# Reshaping a nanobody against a Pseudonocardia monooxygenase

Our target was a monooxygenase from Pseudonocardia, possibly just one domain of it. The binding site spanned helix, strand and loop, mixing hydrophobic side chains with many acidic ones.

The target sequence: MTSTQKPQFGAATASSNMCGVTLMNNQIGYIVADILRGKEGVTVEEFPSMIRVDAKNVLIFDFDEITDIVGSEFDQTDFEEIMSTHYGRMVHFDDRTMLFANPEDAAEYIDFDLRPVD

The starting nanobody: QVQLVESGGGSVQAGGSLRLSCAASGSTSRIKTMAWFRQAPGKGREGVAVISRGTYYADAVKGRFTISQDNAKNTLYLQMNSLKPEDTAMYYCAALRPPLRGGRIPLAAVFDYWGQGTQVTVSS

Folding the sequences together gives this model.
Amino acid sequence: MTSTQKPQFGAATASSNMCGVTLMNNQIGYIVADILRGKEGVTVEEFPSMIRVDAKNVLIFDFDEITDIVGSEFDQTDFEEIMSTHYGRMVHFDDRTMLFANPEDAAEYIDFDLRPVD
Amino acid sequence: QVQLVESGGGSVQAGGSLRLSCAASGSTSRIKTMAWFRQAPGKGREGVAVISRGTYYADAVKGRFTISQDNAKNTLYLQMNSLKPEDTAMYYCAALRPPLRGGRIPLAAVFDYWGQGTQVTVSS
């Protein structure tokens, strides 16, 4: 029985206080990663095929901040094009995406009466 | 965008009361959640109270502090009663666009706008 080397989501995925994403290693992915690298509690690791971004408690993709630096509108569709995987609870808004390590933090934005838009 | 200005801080003796105000101006119609945070010397910024669809208080202040707002004046309040020396801190107003259930105080990192703070000092 040969074990295929699975990607390790690391000790951070075993910890209740970490969350993170894998970003594509293209120009926009590097710009977003550089913005996030400046935030408290965020670490960025660059690999040949991808960029890992890990954060303590919360990771926020502020689309207005990214737009200002990229020089053109960056929205949820653009975010979805560069993000391949994540761990944690993700919450989407028109002006940002937030990723939480603690599901109780994410639940503050979810209403029982709200349904996903198809 | 949105500007937040706190006022009402000062010095009081233990057991006293203060009322903090936070005036919001600018594009405030999208603000659905407001909160008070505080930071004591040598400590991190901690949540005190939040108001959105509901209210929630840190355990250390529950029963003594009341968060409220006057939407007509775009003003957030924090009524602080039975003050203790442990309440000594810089108090900050914060605002966040999405509404919350109000079952906990959000992490400081999610807040969109912050005031400059107002000092509260409680002497024994």
């Amino acid at each position: 029985m040969t074990s295929t080397q699975k990607p390790q989501f690391g000790a951070a995925t075993a910890s209740s206080n970490m969350c993170g994403v894998t970003l594509m290693n293209n120009q926009i992915g590097y710009i977003v990663a550089d913005i996030l690298r400046g935030k408290e509690g965020v670490t960025v690791e660059e690999f040949p095929s991808m960029i890992r971004v890990d954060a303590k408690n919360v990771l926020i993709f502020d689309f207005d901040e990214i737009t200002d630096i990229v020089g053109s509108e960056f929205d949820q569709t653009d975010f979805e094009e560069i993000m391949s995987t994540h761990y944690g609870r993700m919450v989407h808004f028109d002006d940002r995406t937030m990723l939480f390590a603690n599901p109780e933090d994410a639940a503050e934005y979810i209403d029982f009466d709200l349904r996903p838009v198809d | 965008q949105v500007q937040l200005v706190e006022s009402g801080g000062g010095s009081v003796q233990a057991g006293g009361s203060l009322r903090l105000s936070c005036a919001a101006s600018g594009s405030t119609s999208r603000i659905k959640t407001m909160a008070w945070f505080r930071q004591a010397p040598g400590k991190g910024r901690e949540g005190v109270a939040v108001i959105s669809r509901g209210t929630y208080y840190a355990d250390a202040v529950k029963g003594r502090f009341t968060i409220s707002q006057d939407n007509a004046k775009n003003t957030l309040y924090l009524q602080m009663n039975s003050l203790k020396p442990e309440d000594t801190a810089m108090y900050y107003c914060a605002a966040l666009r999405p509404p919350l259930r109000g079952g906990r105080i959000p992490l400081a990192a999610v807040f969109d706008y912050w005031g400059q703070g107002t000092q509260v000092t409680v002497s024994s």

Every structure and every effect on binding described here was computed, and none was measured. Numbering runs sequentially along each chain, without an antibody scheme. Each round changed the nanobody and compared the result with the working design, the best one so far.

## Round 1: Leu107Phe + Ala109Val

We began in CDR3, where Leu107 rested on the target's Asn57, Val58, Phe100 and Asp105, and Ala109 grazed its Val58 and Ile60. The variant was predicted to bind far worse. No reliable pose emerged; the extra bulk may have crowded this patch, though neither change could be blamed individually.

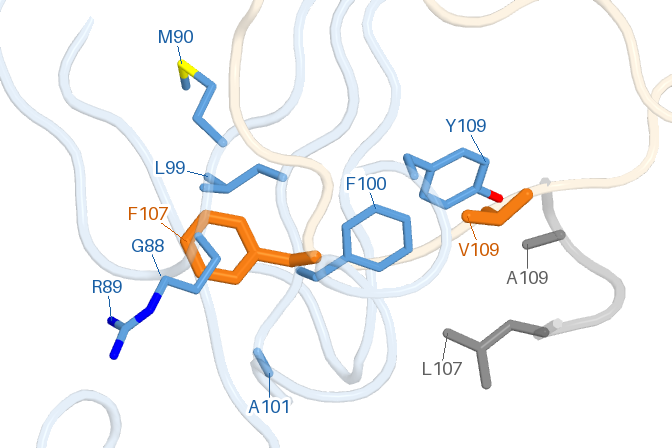
Leu107Phe + Ala109Val is laid onto the earlier pose near target Met90, Phe100 and Tyr109, with old side chains gray, new ones orange and target residues blue. Each close-up shows one of several predicted models, with close polar atoms joined by dashes; the description keeps to bonds found in a majority of the models.

## Round 2: Arg53Lys + Arg97Lys

Arg53, in CDR2, formed a salt bridge with target Asp111. Arg97, in CDR3, bridged to target Asp95 while lying near the like-charged Arg96. With two lysines, the nanobody was predicted to bind better, and it became the working design. Lys97 kept the same partners, while Lys53 traded its bridge for packing on target Phe112. Smaller positive groups may have fitted more easily, but the credit could not be divided.

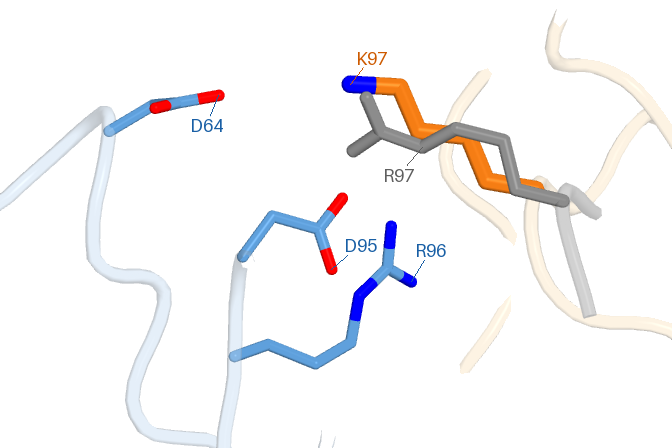
Arg97Lys is shown with target Asp64, Asp95 and Arg96.

## Round 3: Val110Leu

Val110 of CDR3 sat against the target's hydrophobic Ile60, Met98 and Phe100. One added carbon gave a design predicted to bind far worse. It had no dependable pose, suggesting that this spot needed valine's compact shape as well as its oily character.

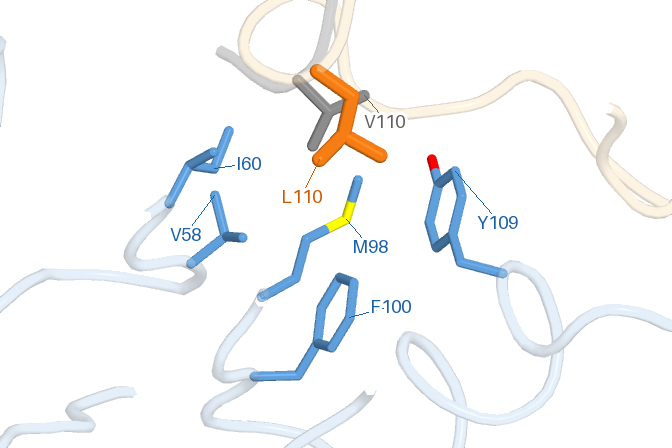
Val110Leu is shown with target Ile60, Met98 and Phe100.

## Round 4: Pro99Phe

Pro99, also in CDR3, leaned on target Phe112. The phenylalanine version was predicted to bind worse. Its ring left Phe112 and only brushed target Glu108 and Tyr109. Proline restricts the backbone, so removing it may have loosened the loop.

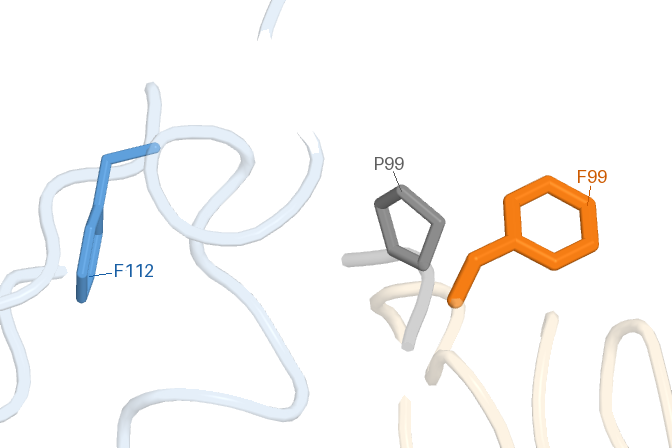
Pro99Phe is shown with target Phe112.

## Round 5: Leu107Arg

Leu107 still touched the target's Asn57, Val58, Phe100 and Asp105. With arginine there, the design was predicted to bind worse. Arg107 kept Asn57 and made a salt bridge with Asp105, but lost Val58 and Phe100. Elsewhere, binder Val110 also left Phe100, binder Arg30 bridged to target Asp64, and binder Asp112 approached the like-charged target Asp62. The new bridges apparently could not repay the lost hydrophobic packing.

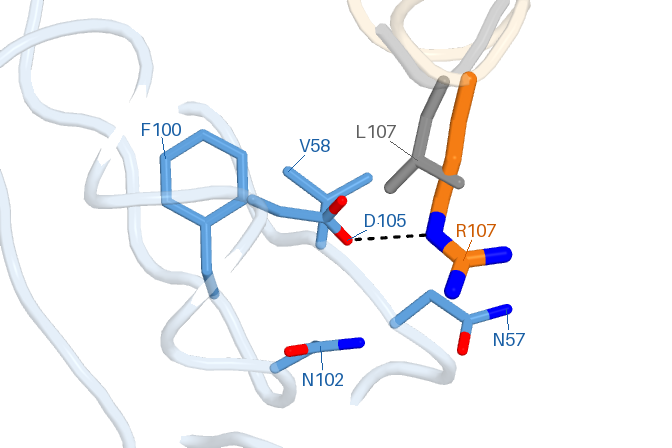
Leu107Arg is shown with target Asn57, Val58, Phe100 and Asp105.

## Round 6: Lys53Arg + Pro99Val

Both original residues packed against target Phe112. Replaced together, they gave a nanobody predicted to bind worse. Arg53 merely skimmed target Asp113, and Val99 skimmed Glu108 and Tyr109. Losing both contacts with Phe112 plausibly hurt, though each change's share was unclear.

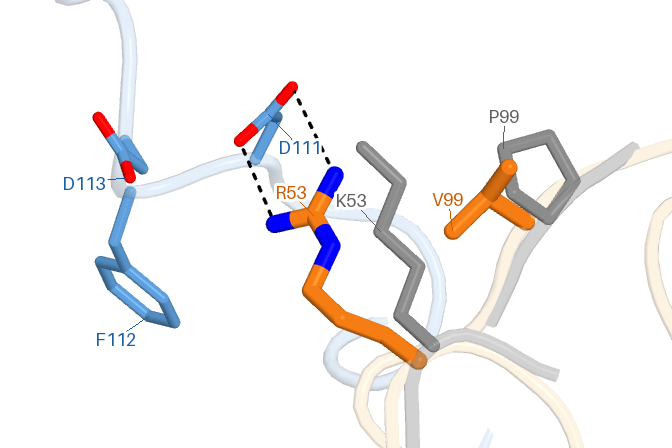
Lys53Arg + Pro99Val is shown with target Asp111, Phe112 and Asp113.

## Round 7: Lys97Tyr + Arg104Asn

Lys97 paired with target Asp95, close to Arg96. Arg104 of CDR3 lay along the target's helix, bridging to Glu104 and Asp105 and holding Glu108 through packing and a backbone hydrogen bond. This variant was predicted to bind far worse and found no convincing pose. Removing two positive charges from an acidic site was a likely cause.

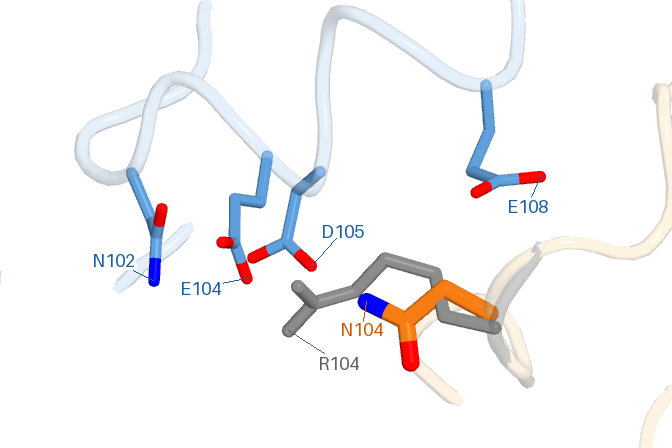
Arg104Asn is shown with target Glu104, Asp105 and Glu108.

## Round 8: Gly103Asp

The backbone of Gly103, in CDR3, hydrogen-bonded to target Glu108. The aspartate variant was predicted to bind better and was carried forward. Asp103 kept that bond but put a negative charge near Glu108, and binder Arg101 lost one backbone hydrogen bond to the same residue. These contacts did not explain the gain; perhaps replacing a flexible glycine steadied the loop.

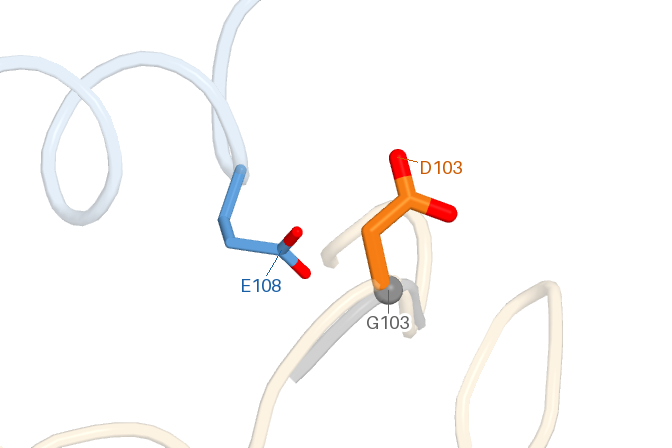
Gly103Asp is shown with target Glu108.

## Round 9: Ala109Gly

Ala109 made only glancing contact with target Val58 and Ile60. Without its methyl group, the design was predicted to bind worse. Gly109 still grazed both, but the neighboring Val110 slipped off Ile60. Alanine may have helped mainly by keeping the loop in shape.

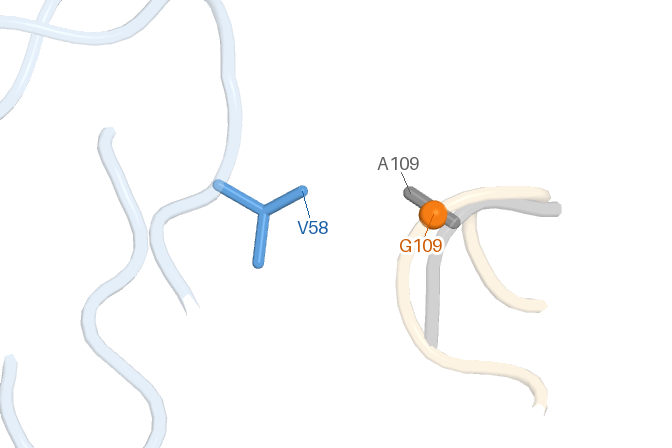
Ala109Gly is shown with target Val58.

## Round 10: Leu96Val

Near the base of CDR3, Leu96 packed against target Tyr109. Shortening it left a design predicted to bind far worse, with no trustworthy pose. Valine branches closer to the backbone and may have supported the loop poorly.

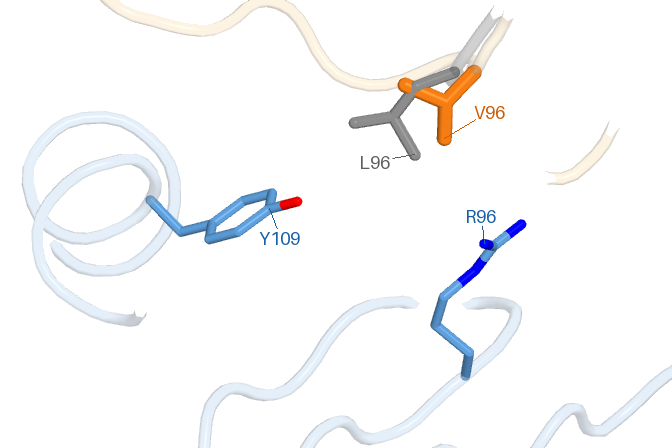
Leu96Val is shown with target Arg96 and Tyr109.

## Round 11: Lys53Arg

In the working design's model, Lys53 now had no consistent target contact. Restoring arginine alone gave a variant predicted to bind worse. Arg53 did pack on target Phe112, so contacts offered no explanation, but the comparison isolated a preference for lysine.

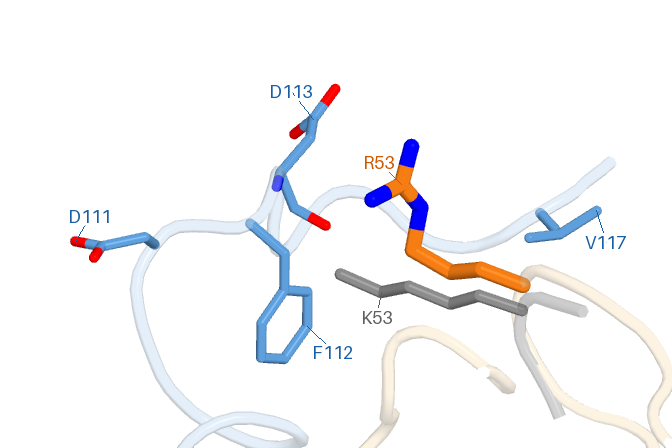
Lys53Arg is shown with target Asp111, Phe112 and Asp113.

## Round 12: Leu100Pro

Leu100 of CDR3 lay against the target's helical Glu108 and Tyr109. The proline variant was predicted to bind far worse. It could not be placed reliably, perhaps because proline removed leucine's reach and constrained the backbone right after Pro98 and Pro99.

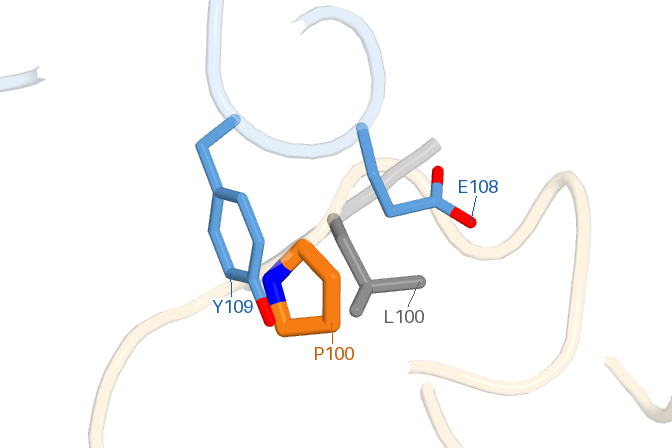
Leu100Pro is shown with target Glu108 and Tyr109.

## Round 13: Lys97Gln

At this stage Lys97 sat near target Arg96, without its earlier bridge to Asp95. With neutral glutamine, the nanobody was predicted to bind far worse. Gln97 found no lasting partner, while binder Leu96 lost target Tyr109 and binder Val110 lost target Ile60. Attraction to the broadly acidic surface may have outweighed the local repulsion.

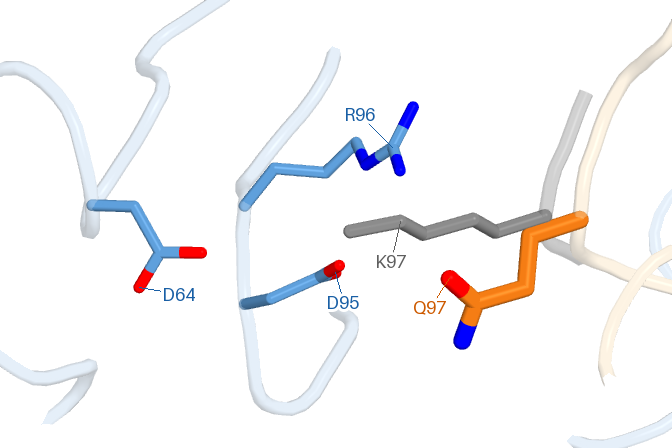
Lys97Gln is shown with target Asp64, Asp95 and Arg96.

## Round 14: Pro99Leu

Pro99 now made just slight contact with target Tyr109. The leucine version was predicted to bind far worse and lacked a credible pose. Together with the phenylalanine and valine variants, this suggested that proline mattered for its backbone geometry.

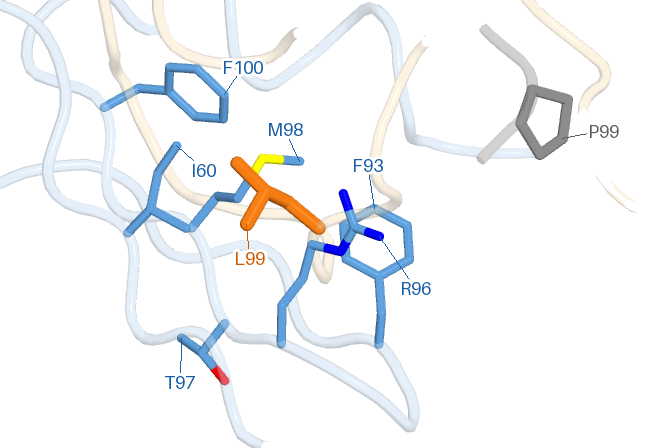
Pro99Leu is laid onto the earlier pose near target Phe93, Arg96, Met98 and Phe100.

## Round 15: Leu96Tyr + Leu100Phe

Both leucines touched target Tyr109, and Leu100 also touched Glu108. The doubly aromatic design was predicted to bind far worse. No clear pose was found; one or both rigid rings may have fitted badly where leucine had served.

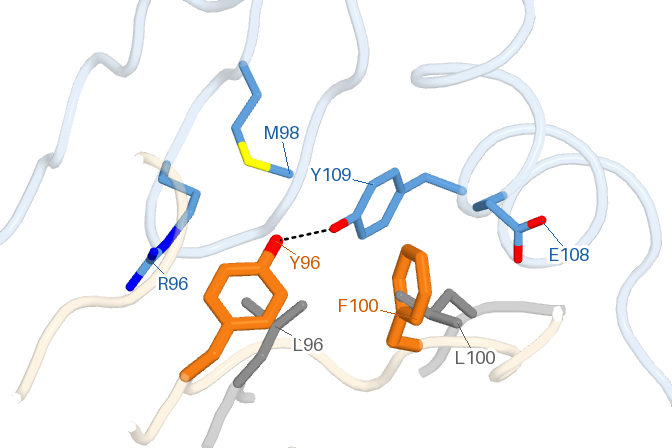
Leu96Tyr + Leu100Phe is shown with target Arg96, Met98, Glu108 and Tyr109.

## Round 16: Asp112Trp

Asp112, late in CDR3, formed a salt bridge with target Arg96. Tryptophan produced a variant predicted to bind far worse. Trp112 packed on target Phe93 and Arg96 and hydrogen-bonded to Asp95, but the bridge was gone. Binder Lys97 also moved away from Arg96, and binder Leu107 lost target Phe100 and Asp105. The large ring probably shifted the loop while removing a useful charge pair.

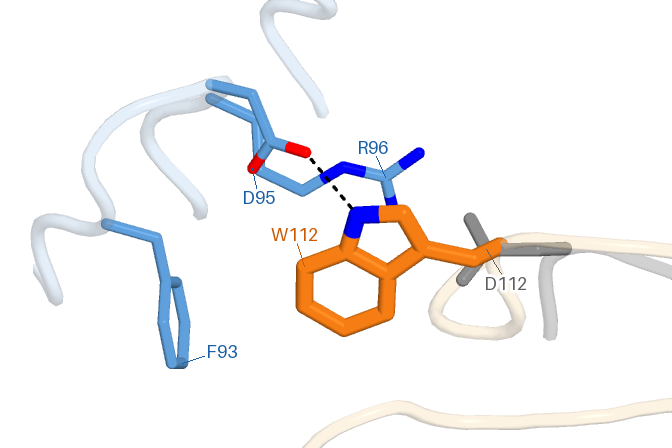
Asp112Trp is shown with target Phe93, Asp95 and Arg96.

## Round 17: Pro98Tyr

Pro98 of CDR3 rested on target Phe93 and Arg96. With tyrosine, the nanobody was predicted to bind better, and the change was kept. Tyr98 retained both partners, added packing on target Asp95 and Leu114, and hydrogen-bonded to Asp95. A broad ring with a polar tip seemed to suit this mixed surface, even though binder Leu96 lost target Tyr109 and binder Val110 lost target Ile60.

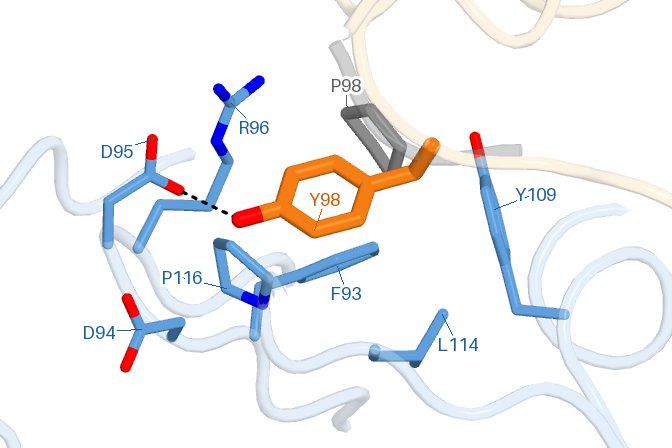
Pro98Tyr is shown with target Phe93, Asp95, Arg96 and Leu114.

## What this target wanted

The best design combined Arg53Lys + Arg97Lys + Pro98Tyr + Gly103Asp. It was predicted to bind far better than the start, with a confidently modelled interface.

Its sequence: QVQLVESGGGSVQAGGSLRLSCAASGSTSRIKTMAWFRQAPGKGREGVAVISKGTYYADAVKGRFTISQDNAKNTLYLQMNSLKPEDTAMYYCAALKYPLRGDRIPLAAVFDYWGQGTQVTVSS

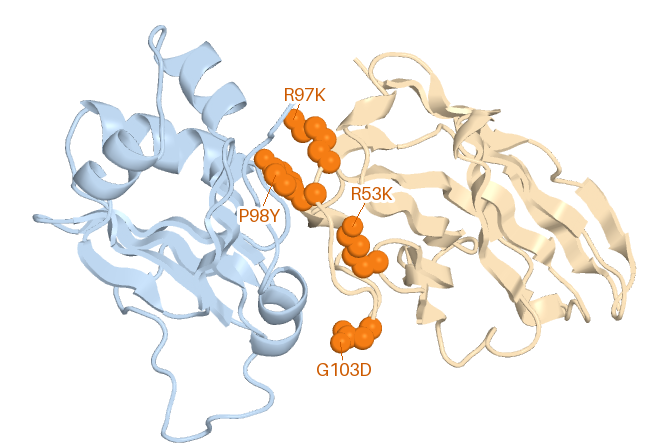
The final complex is shown with the target pale blue, the binder pale orange and the side chains that differ from the start as orange spheres.

CDR3 carried most of the interface. The predictions favored positive binder residues facing the target's acids, with Lys97 at Asp95 and Arg104 at Glu104 and Asp105, although Arg104 was never changed alone. Binder Asp112 supplied the opposite charge for target Arg96, and the backbone of binder residues 101 to 103 held target Glu108.

They also favored closely fitted hydrophobic side chains: Leu100 against target Glu108 and Tyr109, Leu107 against Val58 and Phe100, and Val110 against Met98 and Phe100. Tyr98 was the one place where a new aromatic ring helped. Lysine was preferred at binder position 53, and Leu96, Pro99, Asp103 and Ala109 may have served chiefly to shape the loop.

The things to avoid, by these predictions, were enlarging Val110, charging position 107, neutralizing Lys97, replacing Pro99 and trading the Asp112 salt bridge for bulk.